Our target is a polyketide cyclase/dehydrase/lipid transport protein from Actinophytocola.

Here is its sequence: MRVIHTETEIHAAPAAVWAVLIDFAAYPEWNPFITDAEGKLAVGETLTLRMLLGGEKEQTFTPEVRSVRENAELRWLGALRWSWLFSGEHRFALSTVGDGTRLEQSEVFRGVLVPLLRTTIDQTERDFRTLNAALKERVESA

And here is our starting nanobody: QVQLVETGGGLVQPGGSLRLSCTASGFITNPLVDTWYRQAPGKQRELVAVIAVADGRTNYTDSVRGRFTISRDNTKNMVYLQMNSLKPEDTAVYYCNVGDSPSWGQGTQVTVSS

Here is the predicted structure of the unmutated complex.
């Protein structure tokens, strides 16, 4: 098991951050990591995400939505067909800090392949930071 | 949408060698690893070897470690399995998977018998 965790402070209320986060149709306009997102945002639904790893390699992932808590939390689980091989549970969490929002973006990686995929996991952590900065910019310039 | 073609199987004596090849065409989802599996008659399909696409790290099931080598050609998107010191217990149909394709190829039969 490996966990990556990033966070940033956004100078806007959680509802404003949430509105941008769940607007999948607008992702191509601002999101440098998840360049396209399709699917119904409801627990049990499968999304199709196009992700730009390291700013260079675009890959398609099909995770299952695990949590949608308005203004608070979005989680999805991506796994290989054999989930015991490798899975990643991706989480966005929003909480109030003063007049603003603390955004946490994290992922829990599980499975026997985790040691083989450390380069990919390290890059994912960097890509999370890139996404966080872009989300902050999008929300704060609205 | 991905099509997988396994080749290189055959009949070989114990101690022999074979090299399996996997050709993939079409759209590849979840491109983190390439894998080889095998399925003996009456048994479940089991993982044999795995290679990480990003940096080439490998792992193997214990029964083949030191005898089998998985590799890939990054320029041609091909995956290989070099099998040395073959044993009768290695007799199976071998299947590749590129990325995490939901489709399987026909597989390639490896038979090790005297």
């Amino acid at each position: 098991m490996r966990v990556i965790h990033t966070e940033t402070e956004i100078h806007a209320a959680p509802a404003a951050v949430w509105a941008v986060l769940i607007d999948f149709a607008a992702y191509p306009e601002w999101n440098p990591f998840i360049t396209d997102a399709e699917g119904k945002l409801a627990v049990g639904e499968t999304l199709t995400l196009r992700m730009l790893l390291g700013g260079e390699k675009e890959q398609t992932f099909t995770p299952e939505v695990r949590s949608v808590r308005e203004n608070a939390e979005l989680r999805w689980l991506g796994a290989l067909r054999w989930s015991w091989l490798f899975s990643g549970e991706h989480r966005f969490a929003l909480s109030t800090v003063g007049d603003g929002t603390r955004l946490e973006q994290s992922e829990v990686f599980r499975g026997v392949l985790v040691p083989l995929l450390r380069t990919t996991i390290d890059q994912t952590e960097r890509d999370f930071r890139t996404l966080n900065a872009a989300l902050k910019e999008r929300v704060e310039s609205a | 949408q991905v099509q997988l073609v396994e080749t290189g199987g055959g009949l070989v004596q114990p101690g022999g060698s074979l090299r399996l090849s996997c050709t993939a065409s079409g759209f590849i989802t979840n491109p983190l690893v390439d894998t080889w599996y095998r399925q003996a008659p009456g048994k479940q399909r089991e993982l044999v070897a795995v290679i990480a696409v990003a940096d080439g790290r490998t792992n193997y099931t214990d029964s083949v470690r030191g005898r089998f080598t998985i590799s890939r050609d990054n320029t041609k998107n091909m995956v290989y399995l070099q099998m040395n010191s073959l044993k009768p217990e290695d007799t199976a149909v071998y299947y590749c998977n590129v990325g995490d394709s939901p489709s399987w190829g026909q597989g390639t039969q490896v038979t090790v018998s005297s």

No experiment stands behind these structures or binding outcomes; all are predictions.

We begin with p.Asp55Met, numbering sequentially along each chain. The binder's Asp55, in CDR2, rests against target Thr119 and hydrogen-bonds to it. The variant gives a large loss in predicted affinity. No reliable bound structure emerges, but methionine is a poor hydrogen-bond acceptor, so losing that polar link is a plausible cause. The starting design remains the current lead.

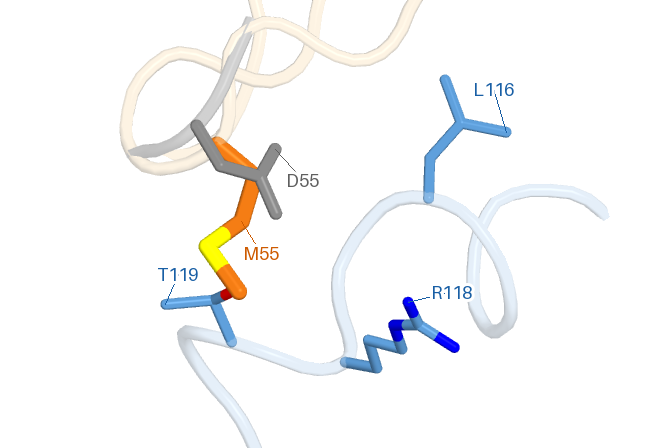
The p.Asp55Met variant laid onto the starting pose, with the old side chain gray, the new one orange, and target Leu116, Arg118 and Thr119 blue. In every panel, a dashed line is a polar contact in that particular model; the text goes by what most predictions agree on, which may be fewer bonds.

Next is p.Arg57Trp. In CDR2, Arg57 touches target Leu116 and Arg118, bringing two positive charges together. Relative to the current lead, the edit greatly weakens the predicted association. Its new contacts are uncertain. Tryptophan removes the charge, but its broad, rigid ring may not fit here.

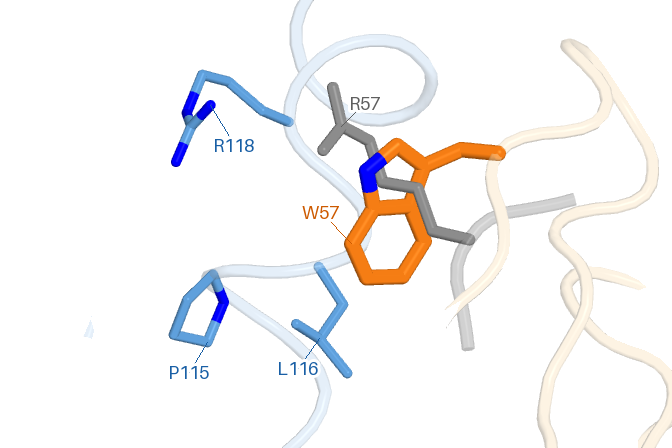
The p.Arg57Trp edit beside target Pro115, Leu116 and Arg118.

In CDR1, p.Asn30Lys replaces a residue whose backbone hydrogen-bonds to that of target Thr60. If we apply it, binding is expected to go down sharply. The binder can no longer be placed with confidence. Lysine could make the same backbone bond, so its length, charge or effect on loop shape may be responsible.

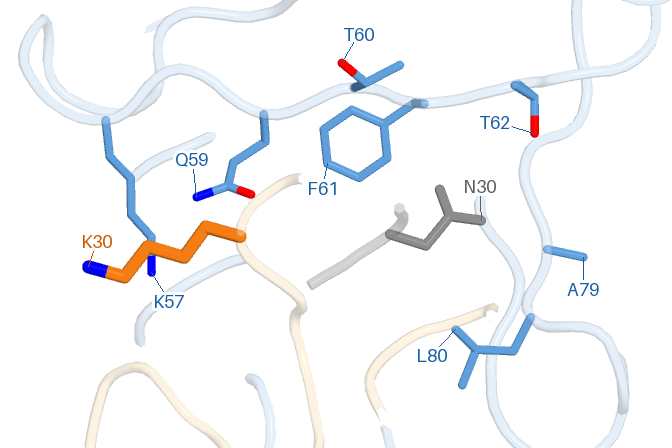
The p.Asn30Lys variant laid onto the starting pose, near target Lys57, Gln59, Thr60 and Phe61.

Now we pair p.Val50Phe with p.Arg57His in CDR2. Val50 sits against target Leu113 and Leu116, and Arg57 against Leu116 and Arg118. This variant's predicted affinity decreases greatly, and it has no dependable pose. Phenylalanine might crowd the leucines, although we cannot separate the two edits.

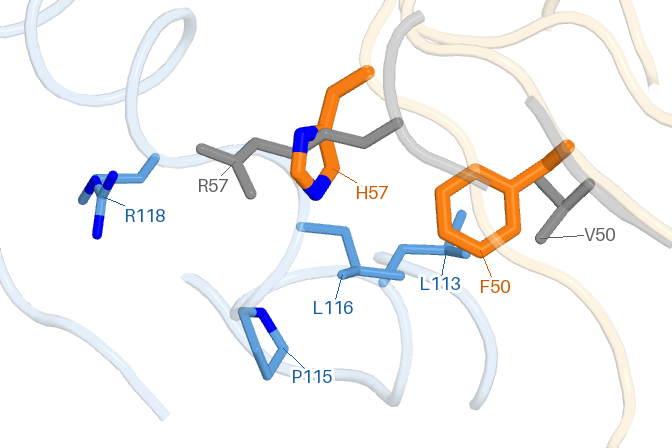
The p.Val50Phe and p.Arg57His edits near target Leu113, Leu116 and Arg118.

Consider p.Thr29Phe with p.Pro102Glu. Thr29, in CDR1, grazes target Thr60, while Pro102, in CDR3, makes a backbone hydrogen bond to target Arg81. The result is rough parity in predicted affinity, and we keep neither edit. Phe29 finds no steady partner, and Glu102 only brushes Arg81. The binder's Asp100 gains a salt bridge to Arg81 while its Phe27 loses contact with Thr60, so gains and losses may cancel.

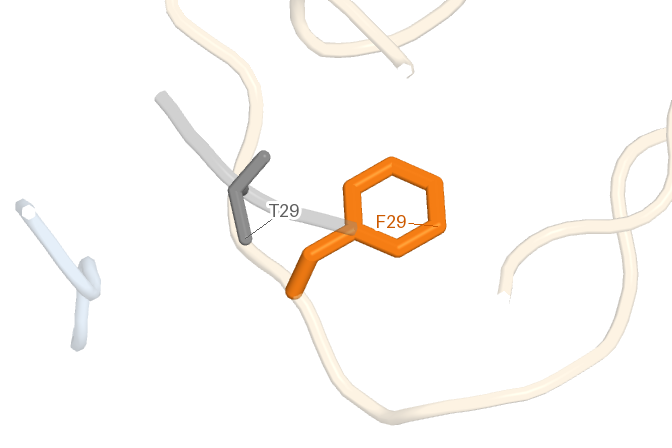
The p.Thr29Phe edit, with the old binder laid onto the new pose and no target residue close enough to draw.

What about p.Thr29Phe alone, at that glancing contact with target Thr60? Relative to the current lead, it leaves the modelled association about the same, so the lead stands. Phe29 also just skims Thr60. The binder's Pro102 settles against target Arg81, and Phe27 again leaves Thr60. The added ring apparently finds little to hold.

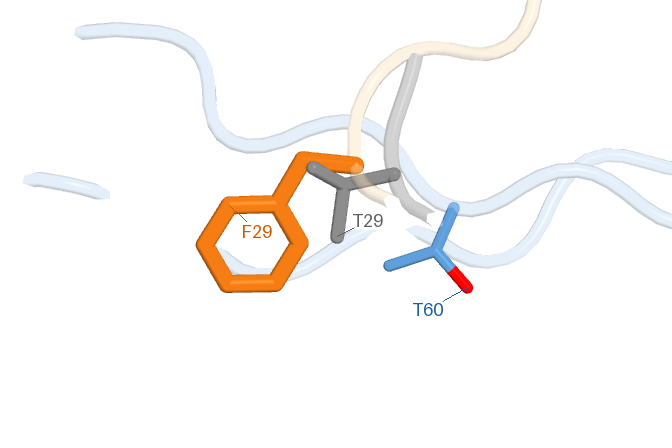
The p.Thr29Phe edit beside target Thr60.

Further along CDR1 comes p.Pro31Asn, where the proline leans on target Gln59. If we make this edit, predicted binding goes up, and the variant becomes the current lead. Asn31 makes a backbone hydrogen bond to Gln59, although the binder's Phe27 contact and Asn30 backbone bond with target Thr60 are lost. Replacing proline frees the backbone and supplies an amide hydrogen, which may help the loop meet this target strand.

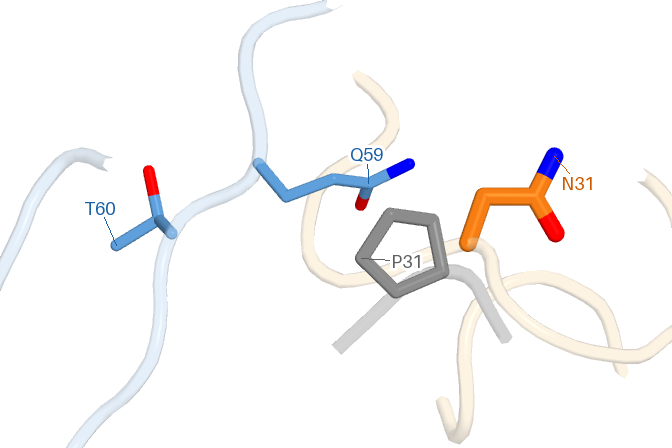
The p.Pro31Asn edit beside target Gln59 and Thr60.

On that background we combine p.Leu32His in CDR1 with p.Val50Thr in CDR2. Leu32 nestles against target Phe61 and Phe86, and Val50 against Leu113 and Leu116. The variant's computed affinity decreases steeply, with no trustworthy complex to inspect. Both edits put polar groups into hydrophobic contacts, and either could be costly.

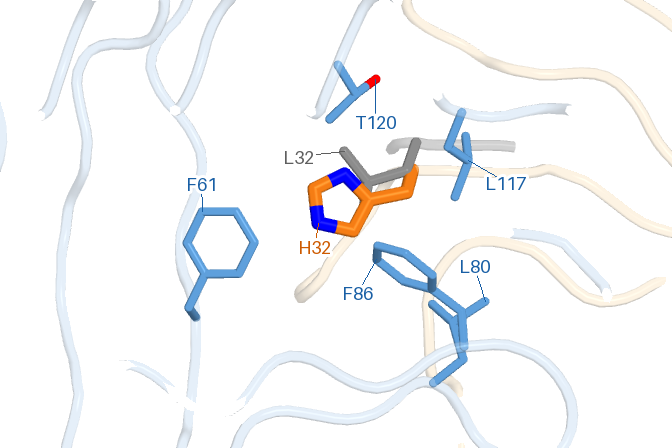
The p.Leu32His edit among target Phe61, Leu80, Phe86 and Leu117.

With p.Asn31Thr we revisit the residue that makes the backbone bond to target Gln59. The variant shows a loss in predicted affinity, so Asn31 stays. Yet Thr31 keeps that bond and adds another to Gln59, and the binder's Asn30 regains its backbone bond with target Thr60. The contacts do not explain this result.

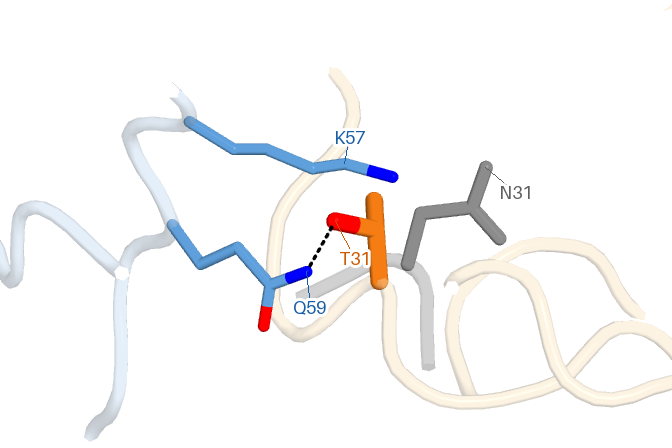
The p.Asn31Thr edit near target Lys57 and Gln59.

Now take p.Leu32Lys, at the leucine touching target Phe61 and Phe86. Relative to the current lead, it severely weakens the predicted association. The pose is unresolved, but burying a charge among aromatic rings, away from water, is a likely penalty.

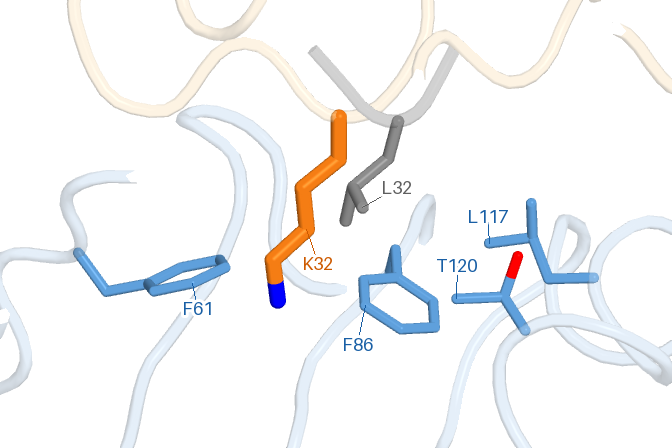
The p.Leu32Lys edit among target Phe61, Phe86 and Leu117.

Our next variant joins p.Asn31Ala and p.Ala52Ile. Asn31 has its backbone bond to target Gln59, and Ala52, in CDR2, lies against target Leu116. If we apply both, binding is predicted to fall a long way. No convincing arrangement appears. Isoleucine may be too bulky, or alanine may suit CDR1 less well than asparagine.

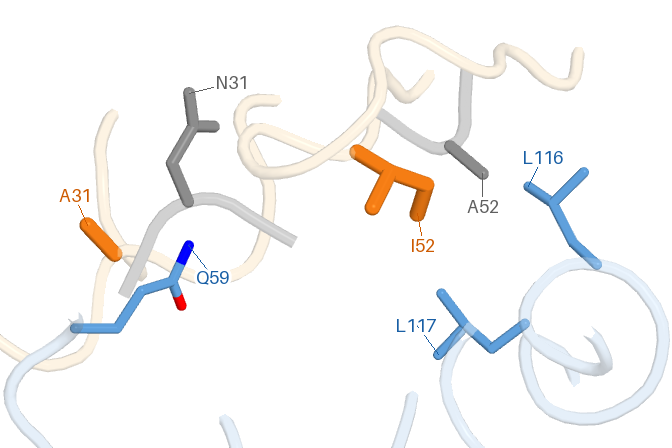
The p.Asn31Ala and p.Ala52Ile edits with target Gln59, Leu116 and Leu117.

Then p.Leu32Lys returns alongside p.Thr58Gln. Leu32 meets target Phe61 and Phe86, while Thr58, in CDR2, scarcely reaches target Leu116. This variant's modelled affinity decreases greatly, and its placement is uncertain. The lysine alone produces a large loss too, and glutamine evidently does not rescue it.

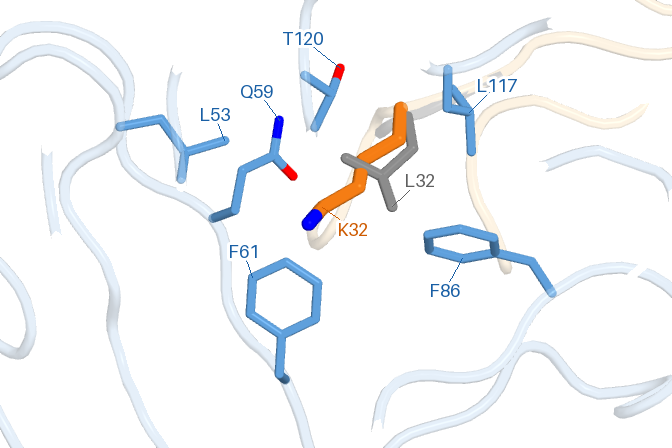
The p.Leu32Lys edit laid onto the current lead's pose, near target Phe61, Phe86 and Leu117.

Within CDR2 we now pair p.Arg57Ser with p.Asn59Met. Arg57 touches target Leu116 and lies near the positive Arg118, while Asn59 only grazes Leu116. The variant brings a gain in predicted affinity and becomes the current lead. Ser57 and Met59 both rest against Leu116, though the binder's Trp104 loses contact with target Trp82. Serine may relieve repulsion without adding bulk, and methionine may extend the hydrophobic contact, but neither edit is tested alone.

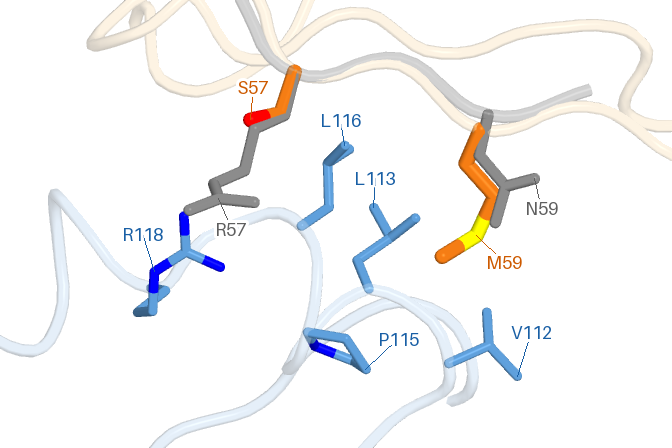
The p.Arg57Ser and p.Asn59Met edits near target Leu113, Leu116 and Arg118.

In the same loop we try p.Ala52Trp with p.Thr58Met. Ala52 sits against target Leu116, which Thr58 touches only lightly. Relative to the current lead, the pair greatly weakens the computed association. Without a credible pose we can only infer crowding, which would fit both variants that enlarge position 52, though each carries a second edit.

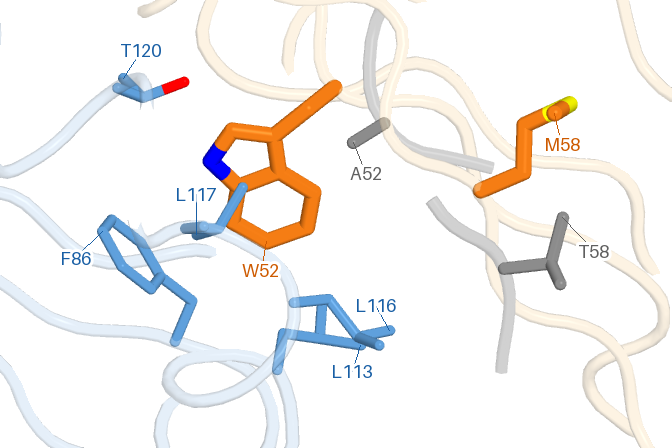
The p.Ala52Trp and p.Thr58Met edits near target Leu113, Leu116 and Leu117.

Back in CDR1 we have p.Thr29Pro. In the current lead, Thr29 shares a backbone-to-backbone hydrogen bond with target Thr60. If we apply the edit, predicted binding stays roughly flat, and we retain threonine. Pro29 keeps the bond, suggesting, as phenylalanine does, that the side chain matters little here.

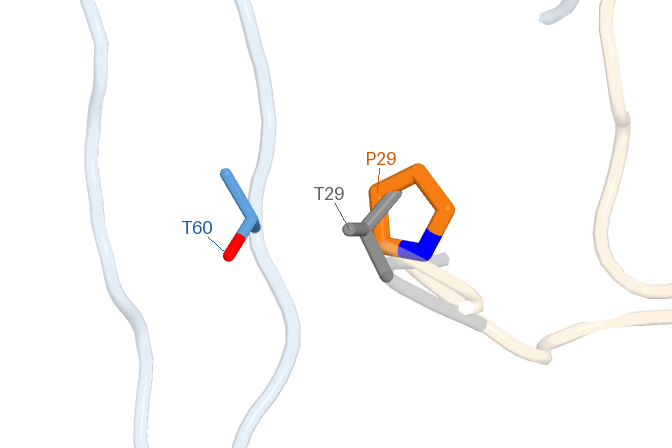
The p.Thr29Pro edit beside target Thr60.

The best design overall therefore carries p.Pro31Asn, p.Arg57Ser and p.Asn59Met. It is predicted to bind far better than the start, with moderate confidence in its modelled interface.

Here is its sequence: QVQLVETGGGLVQPGGSLRLSCTASGFITNNLVDTWYRQAPGKQRELVAVIAVADGSTMYTDSVRGRFTISRDNTKNMVYLQMNSLKPEDTAVYYCNVGDSPSWGQGTQVTVSS

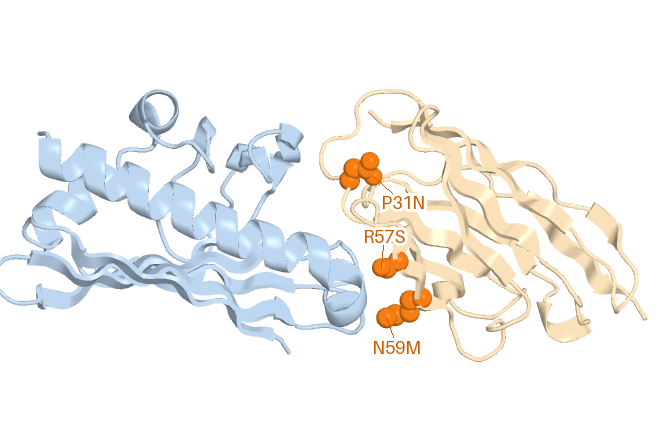
The whole final complex, with the target pale blue, the binder pale orange and the side chains changed from the start as orange spheres.

So what does this target want? Around its helical Leu113, Leu116 and Leu117, the predictions favor compact hydrophobic residues on the binder: Val33, Val50 and Ala52. They also favor the pairing of small, neutral Ser57 with flexible, nonpolar Met59. Target Thr119 is met by the binder's Ala54 and by Asp55, whose hydrogen-bonding side chain appears worth keeping.

Along the target's Gln59 to Phe61 strand, the favored design uses backbone hydrogen bonds from binder positions 29 and 31, with Asn30 and hydrophobic Leu32 against Phe61. Position 29 is tolerant, whereas 31 prefers asparagine to proline or threonine. The binder's Tyr37 meets target Trp82, and its Asp100 meets Leu80 and Arg81, though no variant tests either position.

The predictions argue against lysine at binder positions 30 and 32, methionine at 55 and tryptophan at 57. Less certainly, because those edits come in pairs, they discourage extra bulk at 50 or 52 and polar replacements for Leu32 or Val50.